# Fitting a nanobody to an acetyltransferase surface

How do you grip a surface where greasy side chains sit right beside charged ones? Covering the hydrocarbon is favorable, but each polar group stripped of water needs a new partner. That is the problem posed by this patch of strands and loops on a GNAT superfamily N-acetyltransferase from Armatimonas.

Here is the target: MFTIKETSADSLLALRWRVLRPGRPESTTHFPGDDLPTTRHFAALDQKGEVIGCASVLEADSRLQLRGMATAPEWQGKGVGRAVLEAVHQYASHRALPLWCNARVSAVGFYEKNGWQVEGDRFEVPDVGPHYKMHYVTGRLPGPESPRLMPPTTKRPEAA

And here is our starting nanobody: EVQLVESGGGLVQPGGSLTLSCAASGFNFLIYYMAWYRQAPGKKRELVAGILTSGNADYADSVKGRFTISRDNAKNSVYLQMNSLRAEDTAVYYCAATTDPDGAFPNADYWGQGTLVTVSS

Predicted starting complex, target first:
């Protein structure tokens, strides 16, 4: 059992380090713009209050970028990533701004099941692997030709 | 409108030095990872160096110890000090900006038009 809460960047650093920056300097867990008042941070908390999932949303150029999405390995497959992403979607819908990310190819299926679409060409990130830019299709789906999305099971501890 | 304007390219002898500059405007410079890329004729564009707002920098292995990236957040500018230049450093050098915290991808949000560096004896 876990809860979703908006929080500060500082509370996310340990999970970012563990999942997104293993073996790298701790300073790499801080992202540019984390401390801006417009940047929002979301956490999944376990019953002890420990952060087990996270994502952040940066506002720039009248768009929202999802970044730093991570799920603790021991919580994979338990709906944590989906629930954090839902909180992000609610925020983006409230703001009525476009939402996008750079997704690892391994995570594209998770995002597609949650209303995201691939945009543009595949590209390589050195030492991380192939990626796609993706965007969230807000509020317009499902259309007449789009089936209702099934709740995804996420197994990805990493995010774009 | 966003602009990244490179300058400082030119012709230099092997072992020489150049400083490249990139002036940025039209966006919030402080949330962007800034980078230099280069593209030699017939080759893929490659990352040379990147720098976070904090000043933390990463370098391609081929330039470590010879090149230094820096940024001046008050002037919205990024610099590349290139020392001990070699013929293989000949390329068009591009300034790039991205909000991606990994900073190392070809789909940077913004690119400059490039400045040519030629290293020849």
């Amino acid at each position: 059992m876990f809860t979703i809460k908006e929080t500060s960047a500082d509370s996310l650093l340990a999970l970012r380090w563990r999942v997104l920056r293993p073996g790298r300097p701790e300073s790499t867990t801080h992202f540019p713009g984390d401390d801006l008042p417009t940047t929002r941070h979301f956490a999944a908390l376990d019953q002890k209050g420990e952060v087990i999932g996270c994502a952040s949303v940066l506002e720039a150029d009248s768009r929202l970028q999802l970044r730093g999405m991570a799920t603790a390995p021991e919580w994979q497959g338990k709906g944590v990533g989906r629930a954090v992403l839902e909180a992000v979607h609610q925020y983006a819908s409230h703001r009525a701004l476009p939402l996008w990310c750079n997704a690892r190819v391994s995570a594209v299926g998770f995002y597609e099941k949650n209303g995201w679409q691939v945009e543009g060409d595949r590209f390589e990130v050195p030492d991380v692997g192939p990626h796609y830019k993706m965007h969230y299709v807000t509020g317009r789906l499902p259309g007449p030709e789009s089936p209702r999305l099934m709740p995804p099971t996420t197994k990805r501890p990493e995010a774009a | 409108e966003v602009q990244l304007v490179e300058s400082g390219g030119g012709l230099v002898q092997p072992g020489g030095s150049l400083t490249l500059s990139c002036a940025a405007s039209g966006f919030n410079f402080l949330i962007y990872y800034m980078a230099w890329y280069r593209q030699a004729p017939g080759k893929k564009r490659e990352l040379v160096a990147g720098i976070l707002t904090s000043g933390n920098a990463d370098y391609a292995d081929s330039v470590k110890g010879r090149f230094t990236i820096s940024r001046d957040n008050a002037k919205n500018s990024v610099y590349l000090q290139m020392n001990s230049l070699r013929a293989e450093d000949t390329a068009v050098y591009y300034c790039a900006a991205t909000t991606d915290p990994d900073g190392a991808f070809p789909n940077a949000d913004y690119w400059g038009q490039g400045t040519l560096v030629t290293v020849s004896s």

Numbering runs sequentially along each chain, with no antibody scheme, and residues are the binder's unless I call them the target's. Every structure and binding effect here is computed rather than observed. Each step modifies the template, meaning the best design so far.

## Step 1: L30→I

Checked in silico, L30→I looks like a wash. In CDR1, leucine only grazes target P32, and isoleucine makes no lasting contact, so there seems little to gain or lose. The template keeps leucine.

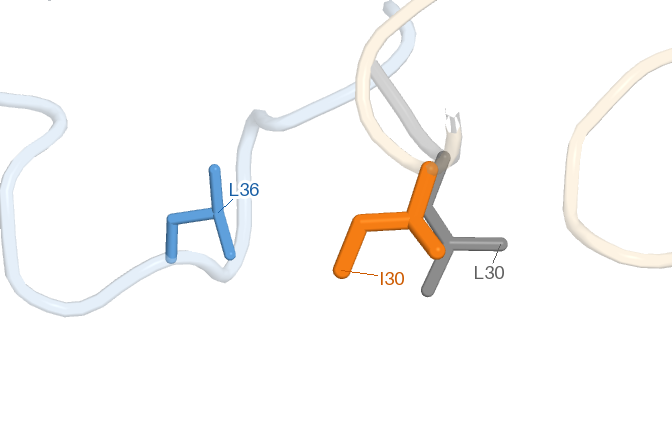
L30→I beside target L36, with the old side chain gray, the new one orange and target residues blue. These views use one predicted model apiece and draw its polar contacts as dashes; the text goes by what most predictions agree on, which may be fewer bonds.

## Step 2: I31→W

The predicted affinity conferred by I31→W trails the template's. This CDR1 isoleucine rests against target G33 and L36, whereas the tryptophan variant cannot be placed reliably. Its double ring may simply fit poorly there. We keep isoleucine.

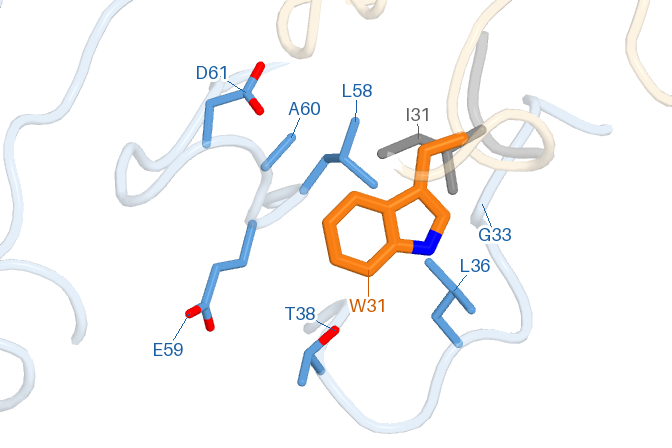
I31→W laid onto the template's pose, near target G33, L36 and L58.

## Step 3: I31→E

Applied to this binder, I31→E is predicted to be detrimental to binding. It puts a charge where isoleucine meets target G33 and L36, and no dependable pose emerges. Together with tryptophan, this suggests a preference for moderately sized hydrocarbon, and I31 stays.

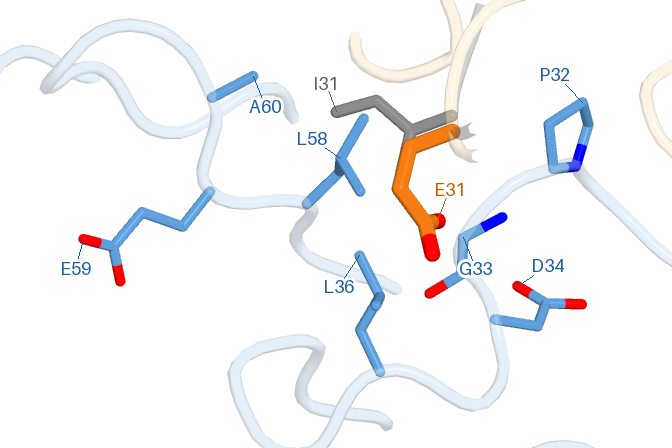
I31→E laid onto the template's pose, near target P32, G33 and L36.

## Step 4: N28→Y, A104→I, P106→F, N107→I

Modelled affinity after N28→Y, A104→I, P106→F and N107→I stands below the template's. Beforehand, N28 in CDR1 has no regular partner; in CDR3, A104 brushes target V125, while P106 and N107 lie against target F123. Extra bulk might crowd that region, but the variant's placement is uncertain. We keep none of these substitutions.

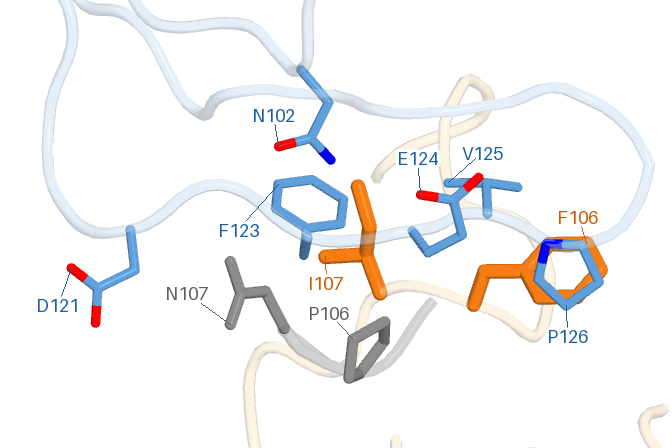
N107→I and P106→F laid onto the template's pose, near target F123 and V125.

## Step 5: N28→L, N56→G, P101→W, A104→I

In silico, the combination of N28→L, N56→G, P101→W and A104→I looks like a downgrade. N28 and A104 have little contact to lose. But N56 in CDR2 hydrogen-bonds to target S27, and P101 in CDR3 nestles against target F31 and R67. Either loss could matter, though without a trustworthy new pose we cannot tell. The template stands.

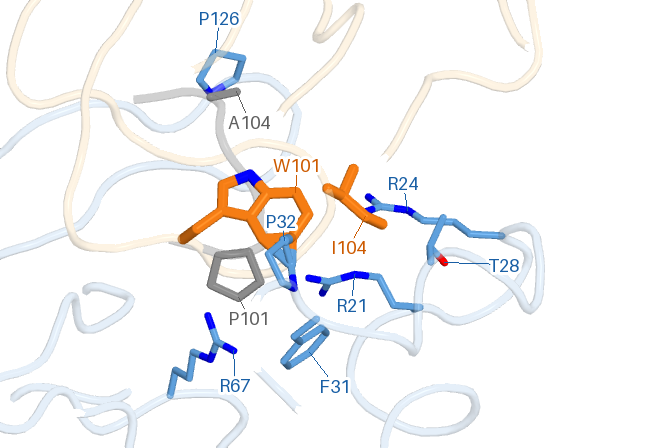
P101→W and A104→I, with target F31, R67 and P126.

## Step 6: N28→E, I31→T, N107→E, D109→L

The computed affinity conferred by N28→E, I31→T, N107→E and D109→L falls short of the template's. N28 is peripheral, and D109 in CDR3 just skims target W100. I31 and N107 supply packing, against target G33 and L36 and target F123 respectively. Greater polarity may disturb those contacts, but the new arrangement is unresolved. Nothing carries forward.

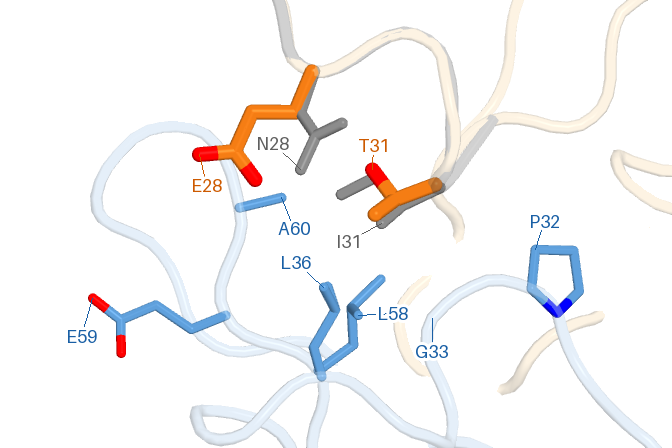
I31→T and N28→E laid onto the template's pose, near target G33, L36 and L58.

## Step 7: T53→V, D58→G, D100→G, Y110→N

Applied together, T53→V, D58→G, D100→G and Y110→N are predicted to weaken binding. In CDR2, T53 hardly reaches target P32 and D58 has no stable contact. In CDR3, D100 hydrogen-bonds to target N102, and Y110 to target D61. The variant has no convincing pose; perhaps it loses those bonds, or the glycines loosen its loops. We set it aside.

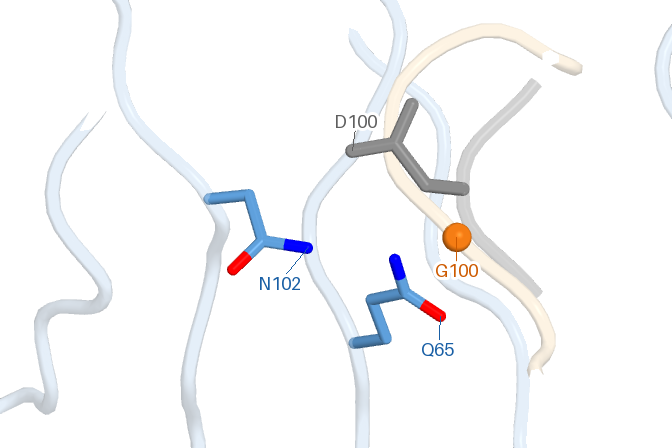
D100→G, with target Q65 and N102.

## Step 8: Y33→Q

Predicted affinity after Y33→Q stands far above the template's. The CDR1 tyrosine has no persistent target contact, and glutamine only brushes target P32. But look at CDR2: T53 now packs against that same proline. Perhaps replacing a bulky ring with a slimmer, flexible chain lets the target loop settle closer, although these modest changes hardly explain so large a gain. Q33 joins the template.

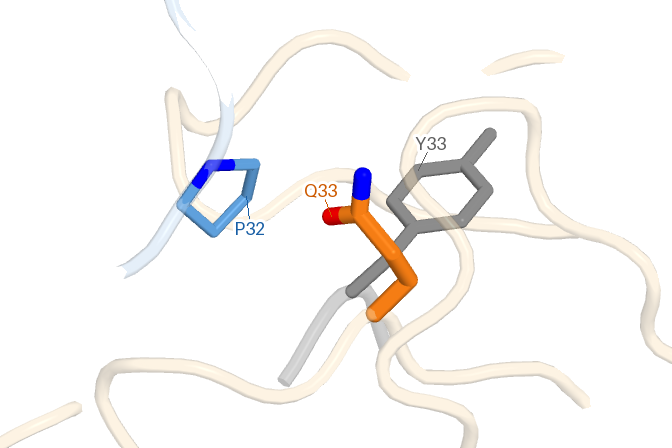
Y33→Q, with target P32.

## Step 9: N28→D, D100→P, G103→D, P106→Q

Checked computationally, the set N28→D, D100→P, G103→D and P106→Q looks like a major downgrade. In the template, N28 grazes target L36, G103 grazes target V125, D100 bonds to target N102, and P106 leans on target F123. Adding a proline and removing a glycine both restrict the backbone, which could reshape CDR3, but no reliable pose confirms this. The template is unchanged.

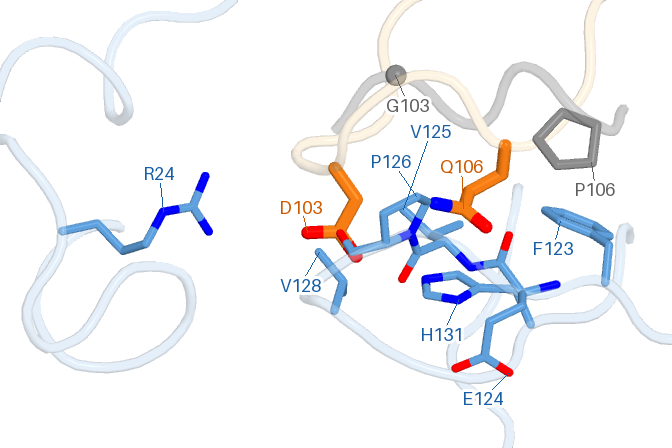
P106→Q and G103→D laid onto the template's pose, near target F123, V125 and V128.

## Step 10: L30→E, N56→R, P106→E, D109→N

The predicted affinity conferred by L30→E, N56→R, P106→E and D109→N exceeds the template's. Position 30 still has no steady partner, and E106 lies against target F123 as proline does. N109 lightly touches target D61 and R63 as well as target W100; dropping a negative charge near that aspartate might help.

Now, N56 has no stable contact in this template, and its replacement, arginine, sits near target R24, where like charges should repel. So the contacts do not clearly explain the gain, and no single substitution earns the credit. All four carry forward.

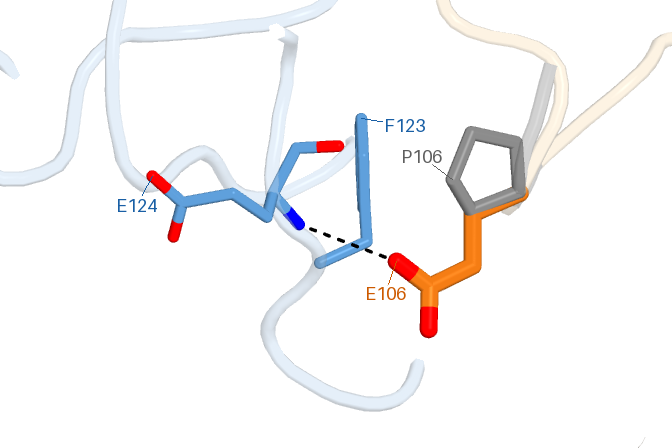
P106→E, with target F123 and E124.

## Step 11: Y32→A, E106→F, N109→Q, Y110→F

Together, Y32→A, E106→F, N109→Q and Y110→F are predicted to be severely detrimental to binding. Y32 in CDR1 and Y110 both hydrogen-bond to target D61, and neither replacement side chain can do that. This is a plausible cause, but E106's packing against target F123 and N109's light contacts are also at stake, and the new pose is uncertain. We retain the template.

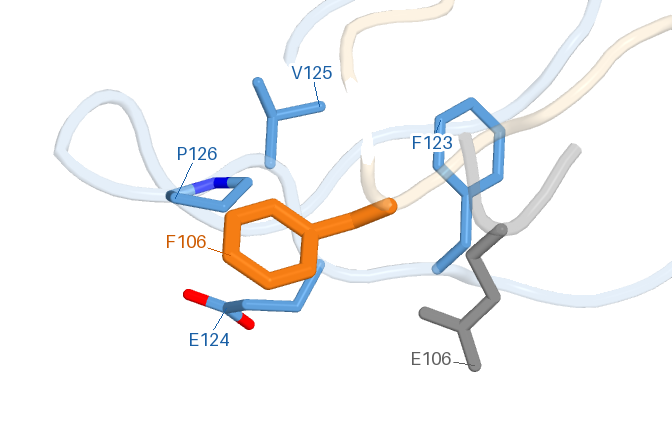
E106→F laid onto the template's pose, near target F123, E124 and V125.

## Step 12: P101→T

Computed affinity after P101→T stands below the template's. Threonine preserves the packing against target F31 and R67 and even adds a hydrogen bond to target R21. Why the loss, then? The contacts do not say. Proline's ring may hold CDR3 in shape, which could be worth more than the added bond. Proline stays.

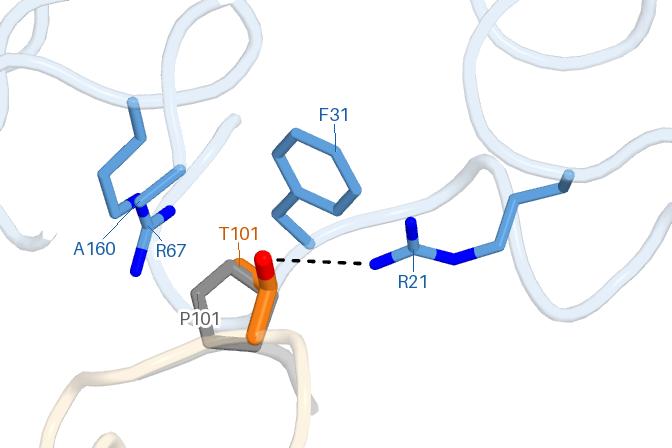
P101→T, with target R21, F31 and R67.

## Step 13: D102→I

In silico, D102→I looks like a steep downgrade. This CDR3 aspartate forms a salt bridge with target R21 and rests against target V128. Isoleucine keeps only the packing. The pose also shifts, separating I31 from target P32 and N107 from target K133. I infer that the charge pair helps position the whole binder. We keep aspartate.

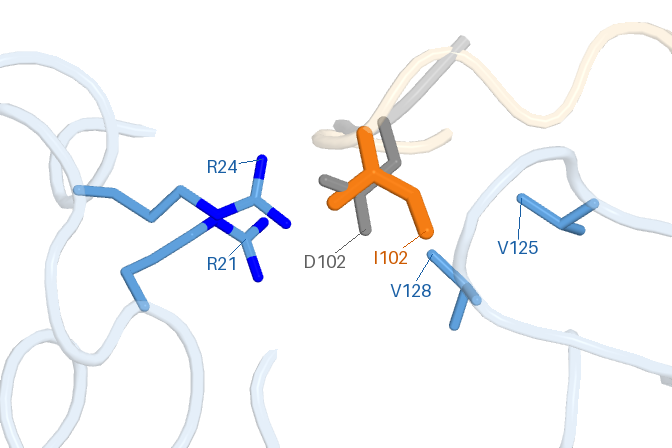
D102→I, with target R21, R24 and V128.

## Step 14: T99→M, E106→R, N109→F, Y110→H

The expected affinity with T99→M, E106→R, N109→F and Y110→H trails the template's by a wide margin. T99 in CDR3 suits this mixed surface: it packs against target L58, hydrogen-bonds to target Q65 and makes a backbone hydrogen bond with target R67. Methionine is longer and lacks the hydroxyl. Yet the other substitutions put contacts with target F123, W100 and D61 at risk, and with no credible pose, the cause remains open. None is kept.

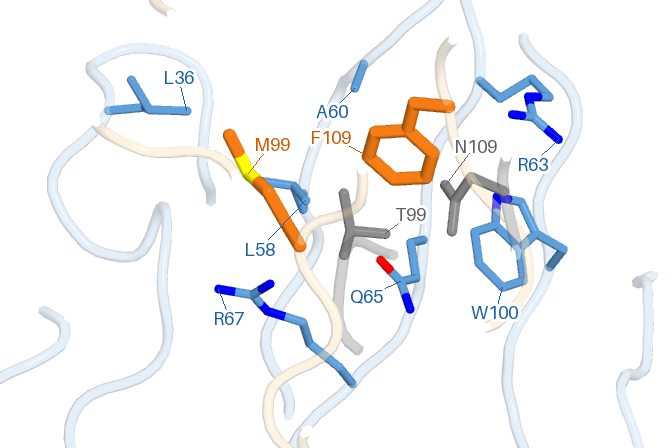
T99→M and N109→F, with target L58, Q65, R67 and W100.

## Step 15: A104→V

Applied to this binder, A104→V is predicted to hurt binding. Alanine skims target N102, F123 and V125. Valine packs properly against target V125, but D102 loses its contact with target V128. The branched side chain may gain its contact by displacing the neighboring stretch of loop. Alanine stays.

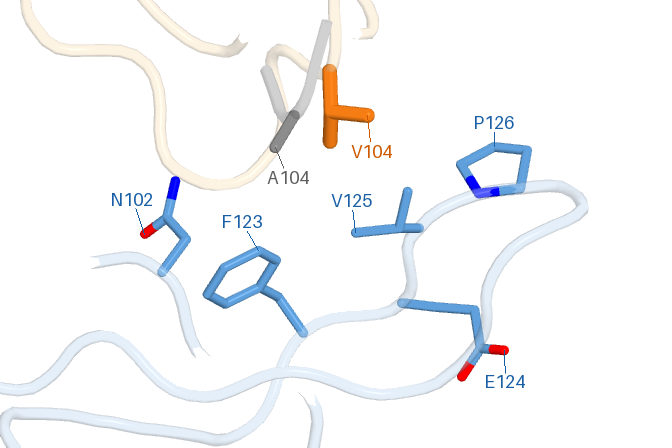
A104→V, with target N102, F123 and V125.

## What this target wants

The best design in the series carries L30→E, Y33→Q, N56→R, P106→E and D109→N. It ranks far above the start in predicted binding, with moderate confidence in its modelled interface.

Here is its sequence: EVQLVESGGGLVQPGGSLTLSCAASGFNFEIYQMAWYRQAPGKKRELVAGILTSGRADYADSVKGRFTISRDNAKNSVYLQMNSLRAEDTAVYYCAATTDPDGAFENANYWGQGTLVTVSS

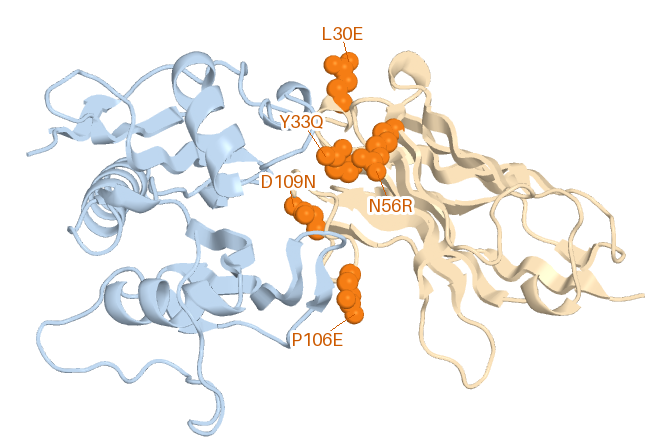
The final complex, with the target pale blue, the binder pale orange and side chains that differ from the start as orange spheres.

So what do the predictions favor? In CDR3, they favor a small hydroxyl-bearing residue at 99, proline at 101 against target F31 and R67, and a carboxylate at 102 facing target R21. They also favor keeping hydrogen-bond partners: D100 for target N102, and Y32 and Y110 for target D61. E106 and N107 cover target F123. Of these positions, only 101 and 102 are tested alone.

Around target P32, G33 and L36, the predictions favor a medium-sized aliphatic residue at 31 and glutamine over tyrosine at 33, with T53 packing alongside. They argue against bulk or negative charge at 31, a hydrophobic replacement at 102, and enlarging alanine at 104. And they advise checking the whole interface, because a new contact can accompany weaker predicted binding.